# Design review: a nanobody against a capsid protein

## The starting interface

The starting design was a 120-residue nanobody modelled against a capsid protein, or possibly one domain of it. Residues are numbered sequentially along each chain, not by an antibody scheme.

Starting nanobody: DVQLVESGGGLVQPGGSLRLSCAASGDVKNLLDAGWYRQAPGKQRELVATINILGGTEYADSVKGRFTISRDNAKNTVYLQMNSLRPEDTAVYYCNAVILGSRGKLGDYWGQGTLVTVSS

Target: MYDPDTFIPYVWQHMPPEIQRPEAVTVDGRGGVTLDTYRRLATYAFAQAEQHLNVRFGLSLPDTVEDGSTLQFALSQLVAAYVLRRFSAYQALVKDMFANAYATLDEWAKQTLLEADMIAAPAFVEEEFDARFPEL

The two are predicted to dock like this:
């Protein structure tokens, strides 16, 4: 599974500016979460993302995540939502962040499967994809 | 790297059965789309059957009702059960798979083929 510390710069792109990065937080509180708390939340978020992908698409997370990718964005937003959920002032934003993170994760999954169909023998590219995932 | 290895080919009489296996090994995070193709001497390679990651299948008209494609994701293996074999099924059978590697990169791989001969 991923190292949570490598995600911190990307996770904080989704955060309100007043929420401090975990390296600067010594005690869990109103201003942020400690590094230990952040690592637990991130690890939980990665497990939830993989379970979601597995159940809906049969996919597993890769061992590494490419910089700038849709997957990095989705995972970072999901971690941010779990961290921010600990602060009552942001519950409406948190709800939207969860929804968008899962939608972005689904987008990555659909793109991955579509690319696989395009690489495979040509007779099955777009028509087979539509039949496998009719709501997509 | 990834290797696909077919097995289960051989000589069989018309009306007989064979089961082909295709095992993927190496850097295999997910076995995605997979299929069986065949090439008879002097002919182009043609699609036989495909199976997607969720188990959805498609078949060439010439094999529907006689052949069944299946997969075992725990073993990274794809199978082709061939029943009611006919002389026109004689070909080298190739496994093809699209595989997601550990770095999130897709690759398209082919096995070296296994010969199926249907002759009296």
């Amino acid at each position: 599974m991923y190292d949570p510390d490598t995600f911190i710069p990307y996770v904080w792109q989704h955060m309100p500016p007043e929420i401090q990065r975990p390296e600067a937080v010594t005690v869990d509180g109103r201003g942020g979460v400690t590094l230990d708390t952040y690592r637990r939340l991130a690890t939980y978020a990665f497990a939830q993302a993989e379970q979601h992908l597995n159940v809906r698409f049969g996919l597993s997370l890769p061992d590494t995540v490419e910089d700038g990718s849709t997957l990095q964005f989705a995972l970072s937003q999901l971690v941010a939502a779990y961290v921010l959920r600990r602060f009552s002032a942001y519950q409406a934003l948190v709800k939207d962040m969860f929804a968008n993170a899962y939608a972005t994760l689904d987008e990555w999954a659909k793109q991955t499967l579509l690319e696989a169909d395009m690489i495979a023998a040509p007779a099955f590219v777009e028509e087979e994809f539509d039949a496998r995932f009719p709501e997509l | 790297d990834v290797q696909l290895v077919e097995s289960g080919g051989g000589l069989v009489q018309p009306g007989g059965s064979l089961r082909l296996s295709c095992a993927a090994s190496g850097d295999v995070k997910n076995l995605l789309d997979a299929g069986w193709y065949r090439q008879a001497p002097g002919k182009q390679r043609e699609l036989v059957a495909t199976i997607n990651i969720l188990g959805g299948t498609e078949y060439a008209d010439s094999v529907k009702g006689r052949f069944t494609i299946s997969r075992d994701n725990a073993k990274n293996t794809v199978y082709l059960q061939m029943n009611s074999l006919r002389p026109e099924d004689t070909a080298v059978y190739y496994c093809n798979a699209v595989i997601l590697g550990s770095r999130g990169k897709l690759g398209d791989y082919w096995g070296q083929g296994t010969l199926v001969t249907v002759s009296s």

All structures and changes in binding described here were computed, not measured.

The nanobody sat across a helix and a loop of the target. Binder L32, V98 and L106 gathered around target A116 on the helix, while binder K29, N30 and S102 made polar contacts with the target's G58 to T64 loop. Binder D33 and N52 both met target R132, with D33 also close to the like-charged target D117.

## CDR2 and the target helix

The first candidate carried N52Y, at a CDR2 asparagine that rested against target R132. It was predicted to be deleterious. No reliable pose emerged, so the tyrosine's contacts were unknown, though a rigid ring may have fitted poorly among the charged side chains there.

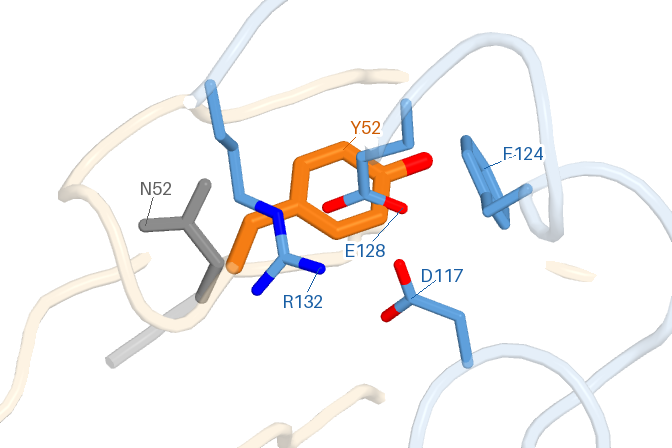
N52Y overlaid on the earlier pose, with the old side chain gray, the new one orange, and target D117, F124, E128 and R132 blue. In every panel, a dashed line is a polar contact in that particular model; the discussion ignores those that don't recur across predictions.

L32Y+I53Y+V98I enlarged three nonpolar residues. L32 had touched target A116, I53 target G58, L59 and L113, and V98 target A116, I119 and A120. The combination was predicted to be deleterious, and the binder's placement became uncertain. Crowding was plausible, but no single edit could be blamed.

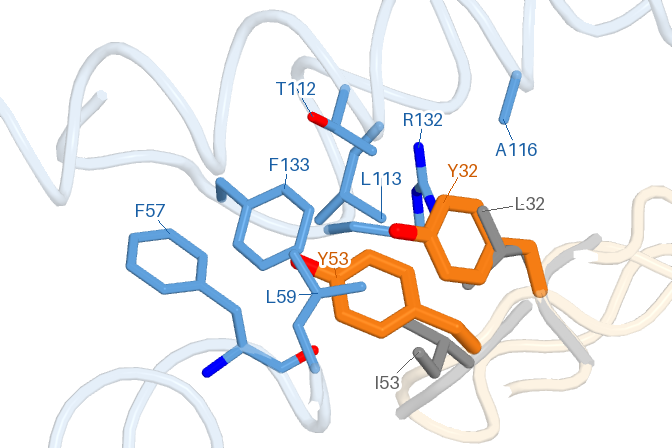
L32Y and I53Y overlaid on the earlier pose, near target F57, L59, L113 and A116.

In CDR3, L106Y replaced a leucine lying against target E115, A116 and I119. The model rated it deleterious and gave no dependable structure. Tyrosine's broad ring may have matched this helical surface less well than leucine's branched tip.

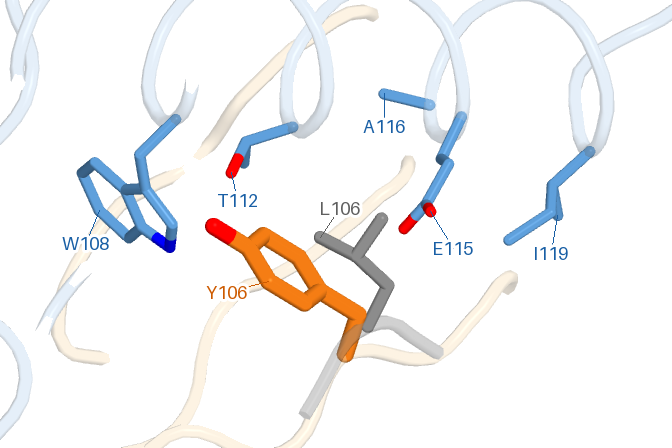
L106Y on the earlier pose, beside target W108, E115, A116 and I119.

V98F put an aromatic ring where valine had met target A116, I119 and A120. This too was predicted to be deleterious, with the new contacts unresolved. Alanines let a partner come close to a helix backbone, which probably left little room for phenylalanine.

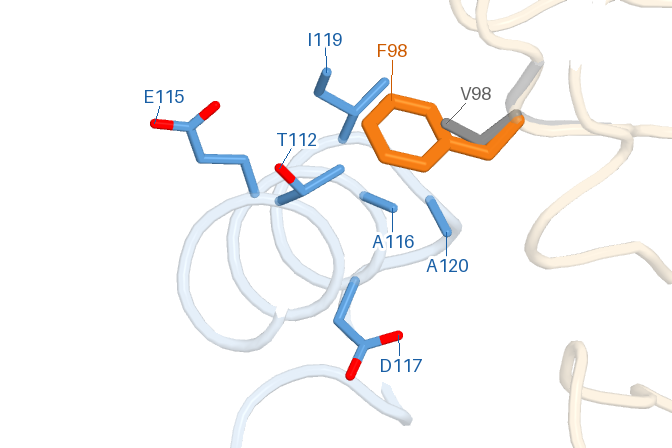
V98F on the earlier pose, facing target A116, I119 and A120.

D108F made a hydrophobic residue of a CDR3 aspartate that only grazed target I119. Its predicted effect was deleterious. The complex was too uncertain to show whether the ring found a partner, so the cause remained unexplained.

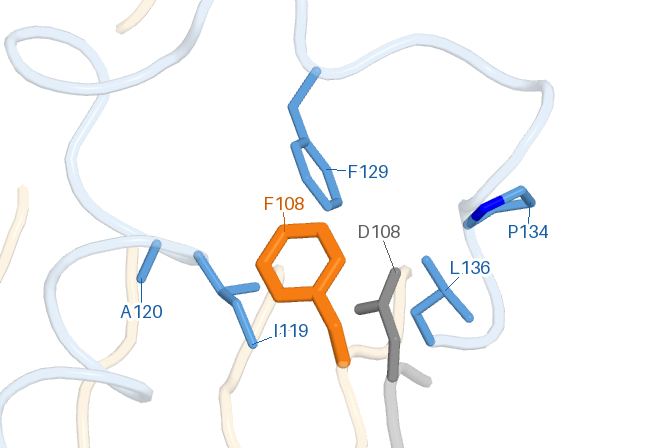
D108F with target I119, A120, F129, P134 and L136.

L32N+I53D introduced polar groups where L32 had contacted target A116 and I53 had contacted target G58, L59 and L113. The pair was predicted to be deleterious, and the binder could not be placed with confidence. Burying an amide or a carboxylate against nonpolar surface is costly, which may have applied to either edit.

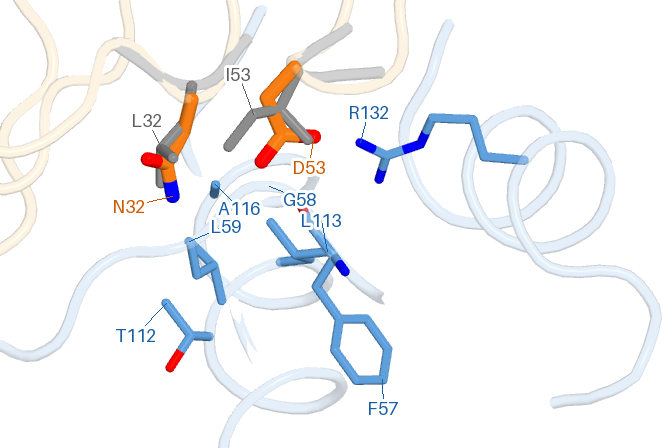
L32N and I53D overlaid on the earlier pose, with target G58, L59, L113 and A116.

L106V shortened the leucine that lay on target E115, A116 and I119. The smaller residue was deleterious in the prediction. No trustworthy pose accompanied it, but valine may have lacked the reach to cover the same patch.

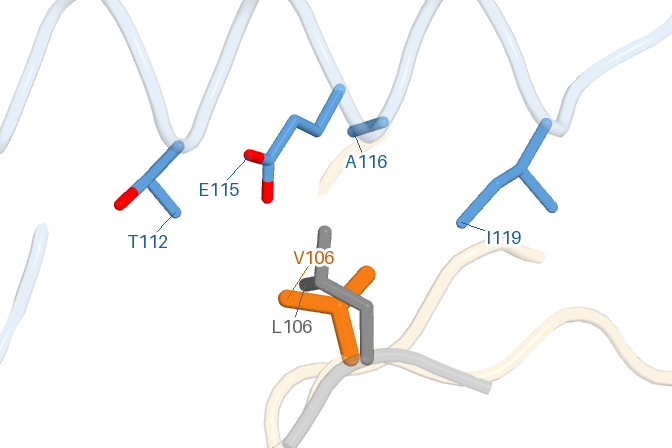
L106V on the earlier pose, opposite target T112, E115, A116 and I119.

## The charged patch and the target loop

D33I+N52D+E58N rearranged the binder's acidic groups. D33 had formed a salt bridge with target R132, touched target A120 and hydrogen-bonded to the backbone of target D117. N52 had leaned on target R132, and E58 had sat near the like charge of target E128. Together the edits were predicted to be deleterious, and the pose was unsettled. The new aspartate may have been repelled by target D117, although its effect was not isolated.

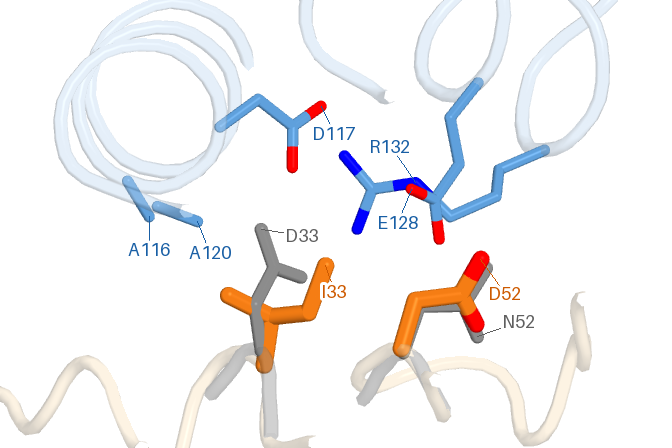
D33I and N52D overlaid on the earlier pose, among target D117, A120, E128 and R132.

K29E+L54Y+L100F touched all three CDRs. K29 had rested on target P62 and paired with target D63, L54 had contacted target F133, and L100 had brushed target S60. The model judged the set deleterious, without a firm placement. Reversing the charge next to target D63 was one plausible cause, but either ring could have contributed.

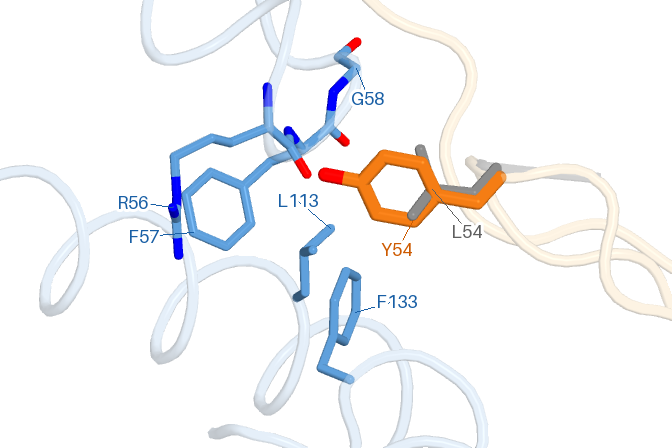
L54Y on the earlier pose, near target R56, F57, L113 and F133.

L100F+S102Y+R103S altered CDR3, where S102 had made backbone hydrogen bonds with target D63 and T64. L100 had only slight contact with target S60, as did R103 with target P62 and T64. This candidate was predicted to be deleterious. Its structure was too doubtful to reveal whether the backbone pairing survived.

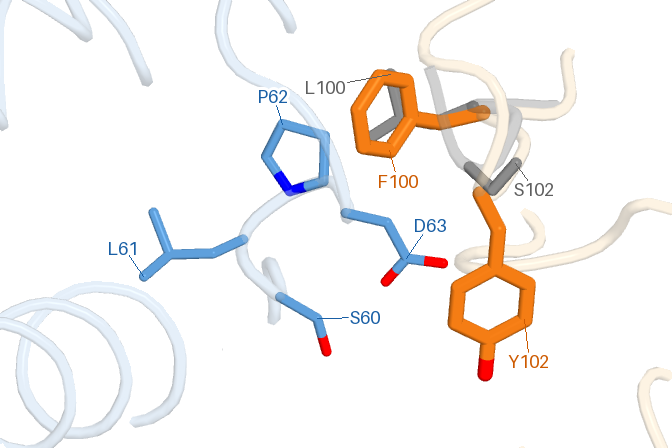
L100F and S102Y overlaid on the earlier pose, along target S60, L61, P62 and D63.

I53L+R103Q changed the branching of the residue on target G58, L59 and L113, and removed a charge that skimmed target P62 and T64. The predicted result was deleterious, with no reliable contacts to interpret. Either the isoleucine's shape or the arginine's charge near an acidic loop could have mattered.

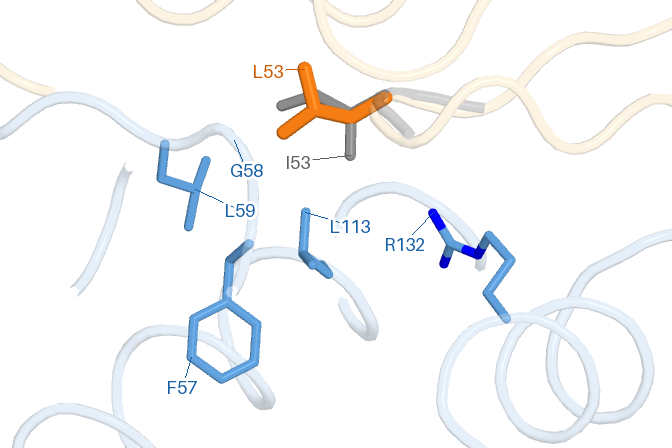
I53L on the earlier pose, beside target F57, G58, L59 and L113.

## The helix face and its borders

L106F placed a phenyl ring where leucine had met target E115, A116 and I119. It was predicted to be deleterious and lacked a convincing pose, leaving the starting sequence as the best design so far. Since phenylalanine, tyrosine and valine all lost ground, leucine's size and shape seemed to matter more than hydrophobicity alone.

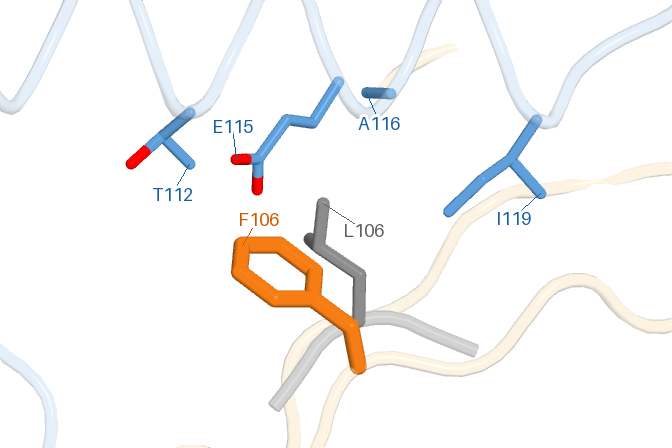
L106F on the earlier pose, with target T112, E115, A116 and I119.

N52R put a long, positive side chain in place of the asparagine touching target R132. The edit was predicted to be strongly beneficial, and this candidate became the best design so far. R52 formed a salt bridge with target D117. Arginine probably supplied both the reach and the charge to pair with that acid, a combination that asparagine, tyrosine and aspartate lacked.

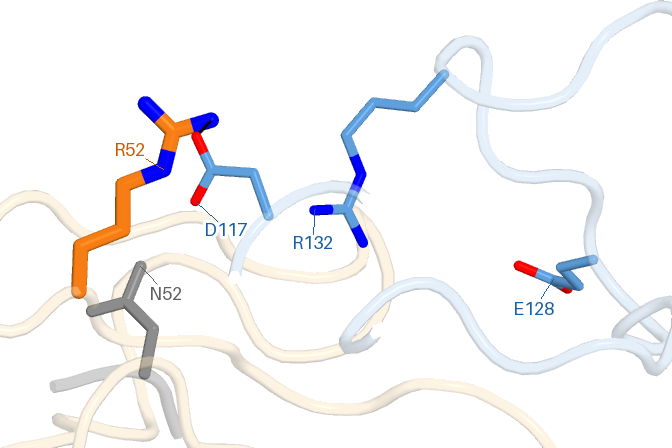
N52R with target D117, E128 and R132.

E58K+V98I+S102P was added to the R52 design. There, E58 had no steady partner, V98 lay on target A116, I119 and A120, and S102 paired with the backbone of target D63 and T64. The set was predicted to be beneficial, and all three edits were carried forward.

K58 now rested against target F124, I98 kept valine's partners, and P102 preserved the backbone pairing. Elsewhere, binder I53 regained contact with target L113. Lysine's long chain and isoleucine's extra carbon may have improved packing, but the credit could not be divided. V98I had also appeared in a deleterious combination, a reminder that a group's outcome need not apply to each member.

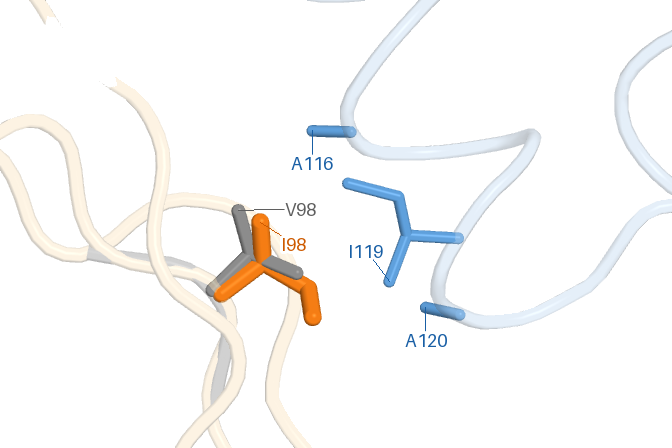
V98I against target A116, I119 and A120, with the old binder overlaid on the new pose.

K29R+L32H+K105H came next. K29 had lain along target L61 to D63 and formed a salt bridge with that aspartate, L32 had touched target A116, and K105 had paired with target E66. Against the best design so far, the change was predicted to be strongly deleterious and was not kept. The model no longer settled on a pose. Histidine, being polar and mostly uncharged, may have replaced both the leucine's packing and the lysine's charge poorly, while the role of K29R was unknown.

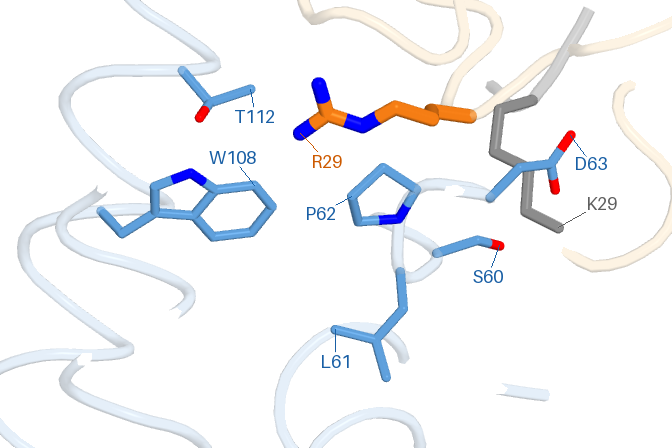
K29R near target S60, L61, P62 and D63.

I98T put a smaller, hydroxyl-bearing residue where isoleucine had covered target A116, I119 and A120. This single edit was strongly deleterious in the prediction, so I98 stayed. T98 still touched target A116 and I119 and gained a hydrogen bond to target R132, but the binder shifted. Binder D33 lost its packing on target A116 and A120, and binder K105 lost its salt bridge with target E66. A nonpolar residue of moderate size at position 98 apparently helped seat the whole interface.

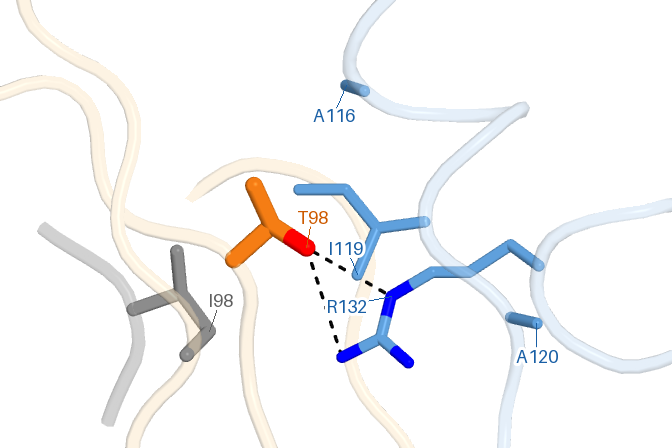
I98T with target A116, I119, A120 and R132.

D33I+P102S replaced an aspartate that lay against target A116, A120 and the like-charged D117, and restored serine where proline paired with target D63 and T64. The pair was predicted to be beneficial and became the best design so far. I33 packed against the same target residues and S102 kept the backbone bonds, although binder I53 lost touch with target L113.

Relief of charge repulsion and a better match to the alanines offered a likely explanation, but the serine's share was not separated. D33I had earlier been part of a deleterious set with aspartate at binder position 52, so its value may have depended on its neighbors.

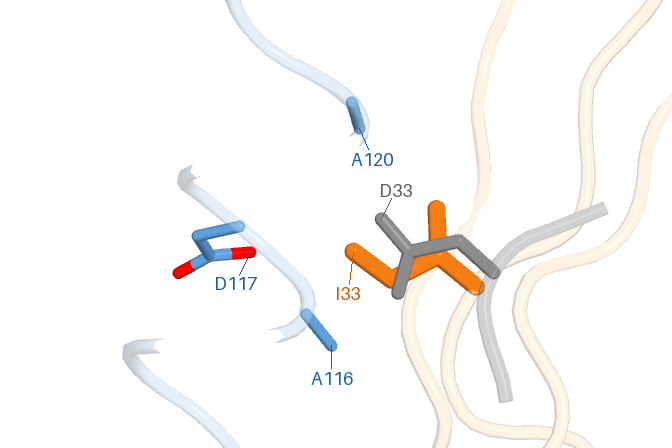
D33I against target A116, D117 and A120.

## The whole interface

The best design overall carried D33I+N52R+E58K+V98I. It was predicted to bind far better than the starting design, and its interface was modelled with confidence.

Final nanobody: DVQLVESGGGLVQPGGSLRLSCAASGDVKNLLIAGWYRQAPGKQRELVATIRILGGTKYADSVKGRFTISRDNAKNTVYLQMNSLRPEDTAVYYCNAIILGSRGKLGDYWGQGTLVTVSS

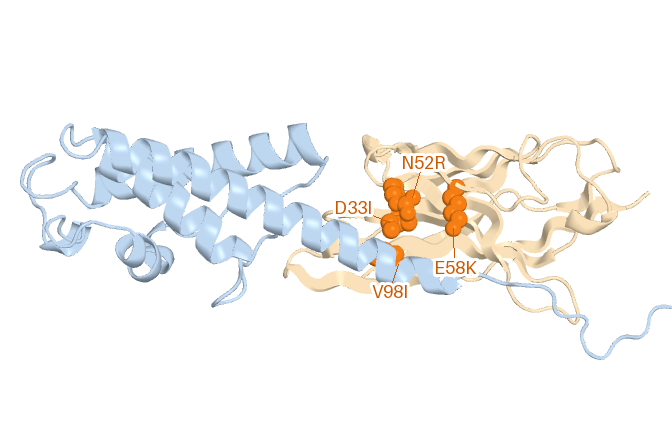
The final complex, with the target pale blue, the binder pale orange, and the side chains of D33I, N52R, E58K and V98I as orange spheres.

The predictions favored branched, nonpolar side chains over the target helix around A116, I119 and A120: leucine at binder positions 32 and 106, and isoleucine at 33 and 98. Single edits supported this most directly at 98 and 106. Binder I53, L54 and L100 extended the packing to target G58, F57, and W108 with T112, respectively.

Around that core, the predictions favored positive residues facing target acids. The clearest case was binder R52 with target D117, accompanied by binder K29 with target D63 and binder K105 with target E66. Binder K58 added packing on target F124, and binder position 102 held the target loop through its backbone as either serine or proline.

The predictions argued against the aromatic residues tried at binder positions 52, 98, 106 and 108, against shortening L106, and against a polar residue at 98. Less certainly, because those edits came in groups, they also disfavored polar replacements for binder L32 and I53 and the loss of the lysines facing the target's acidic loop.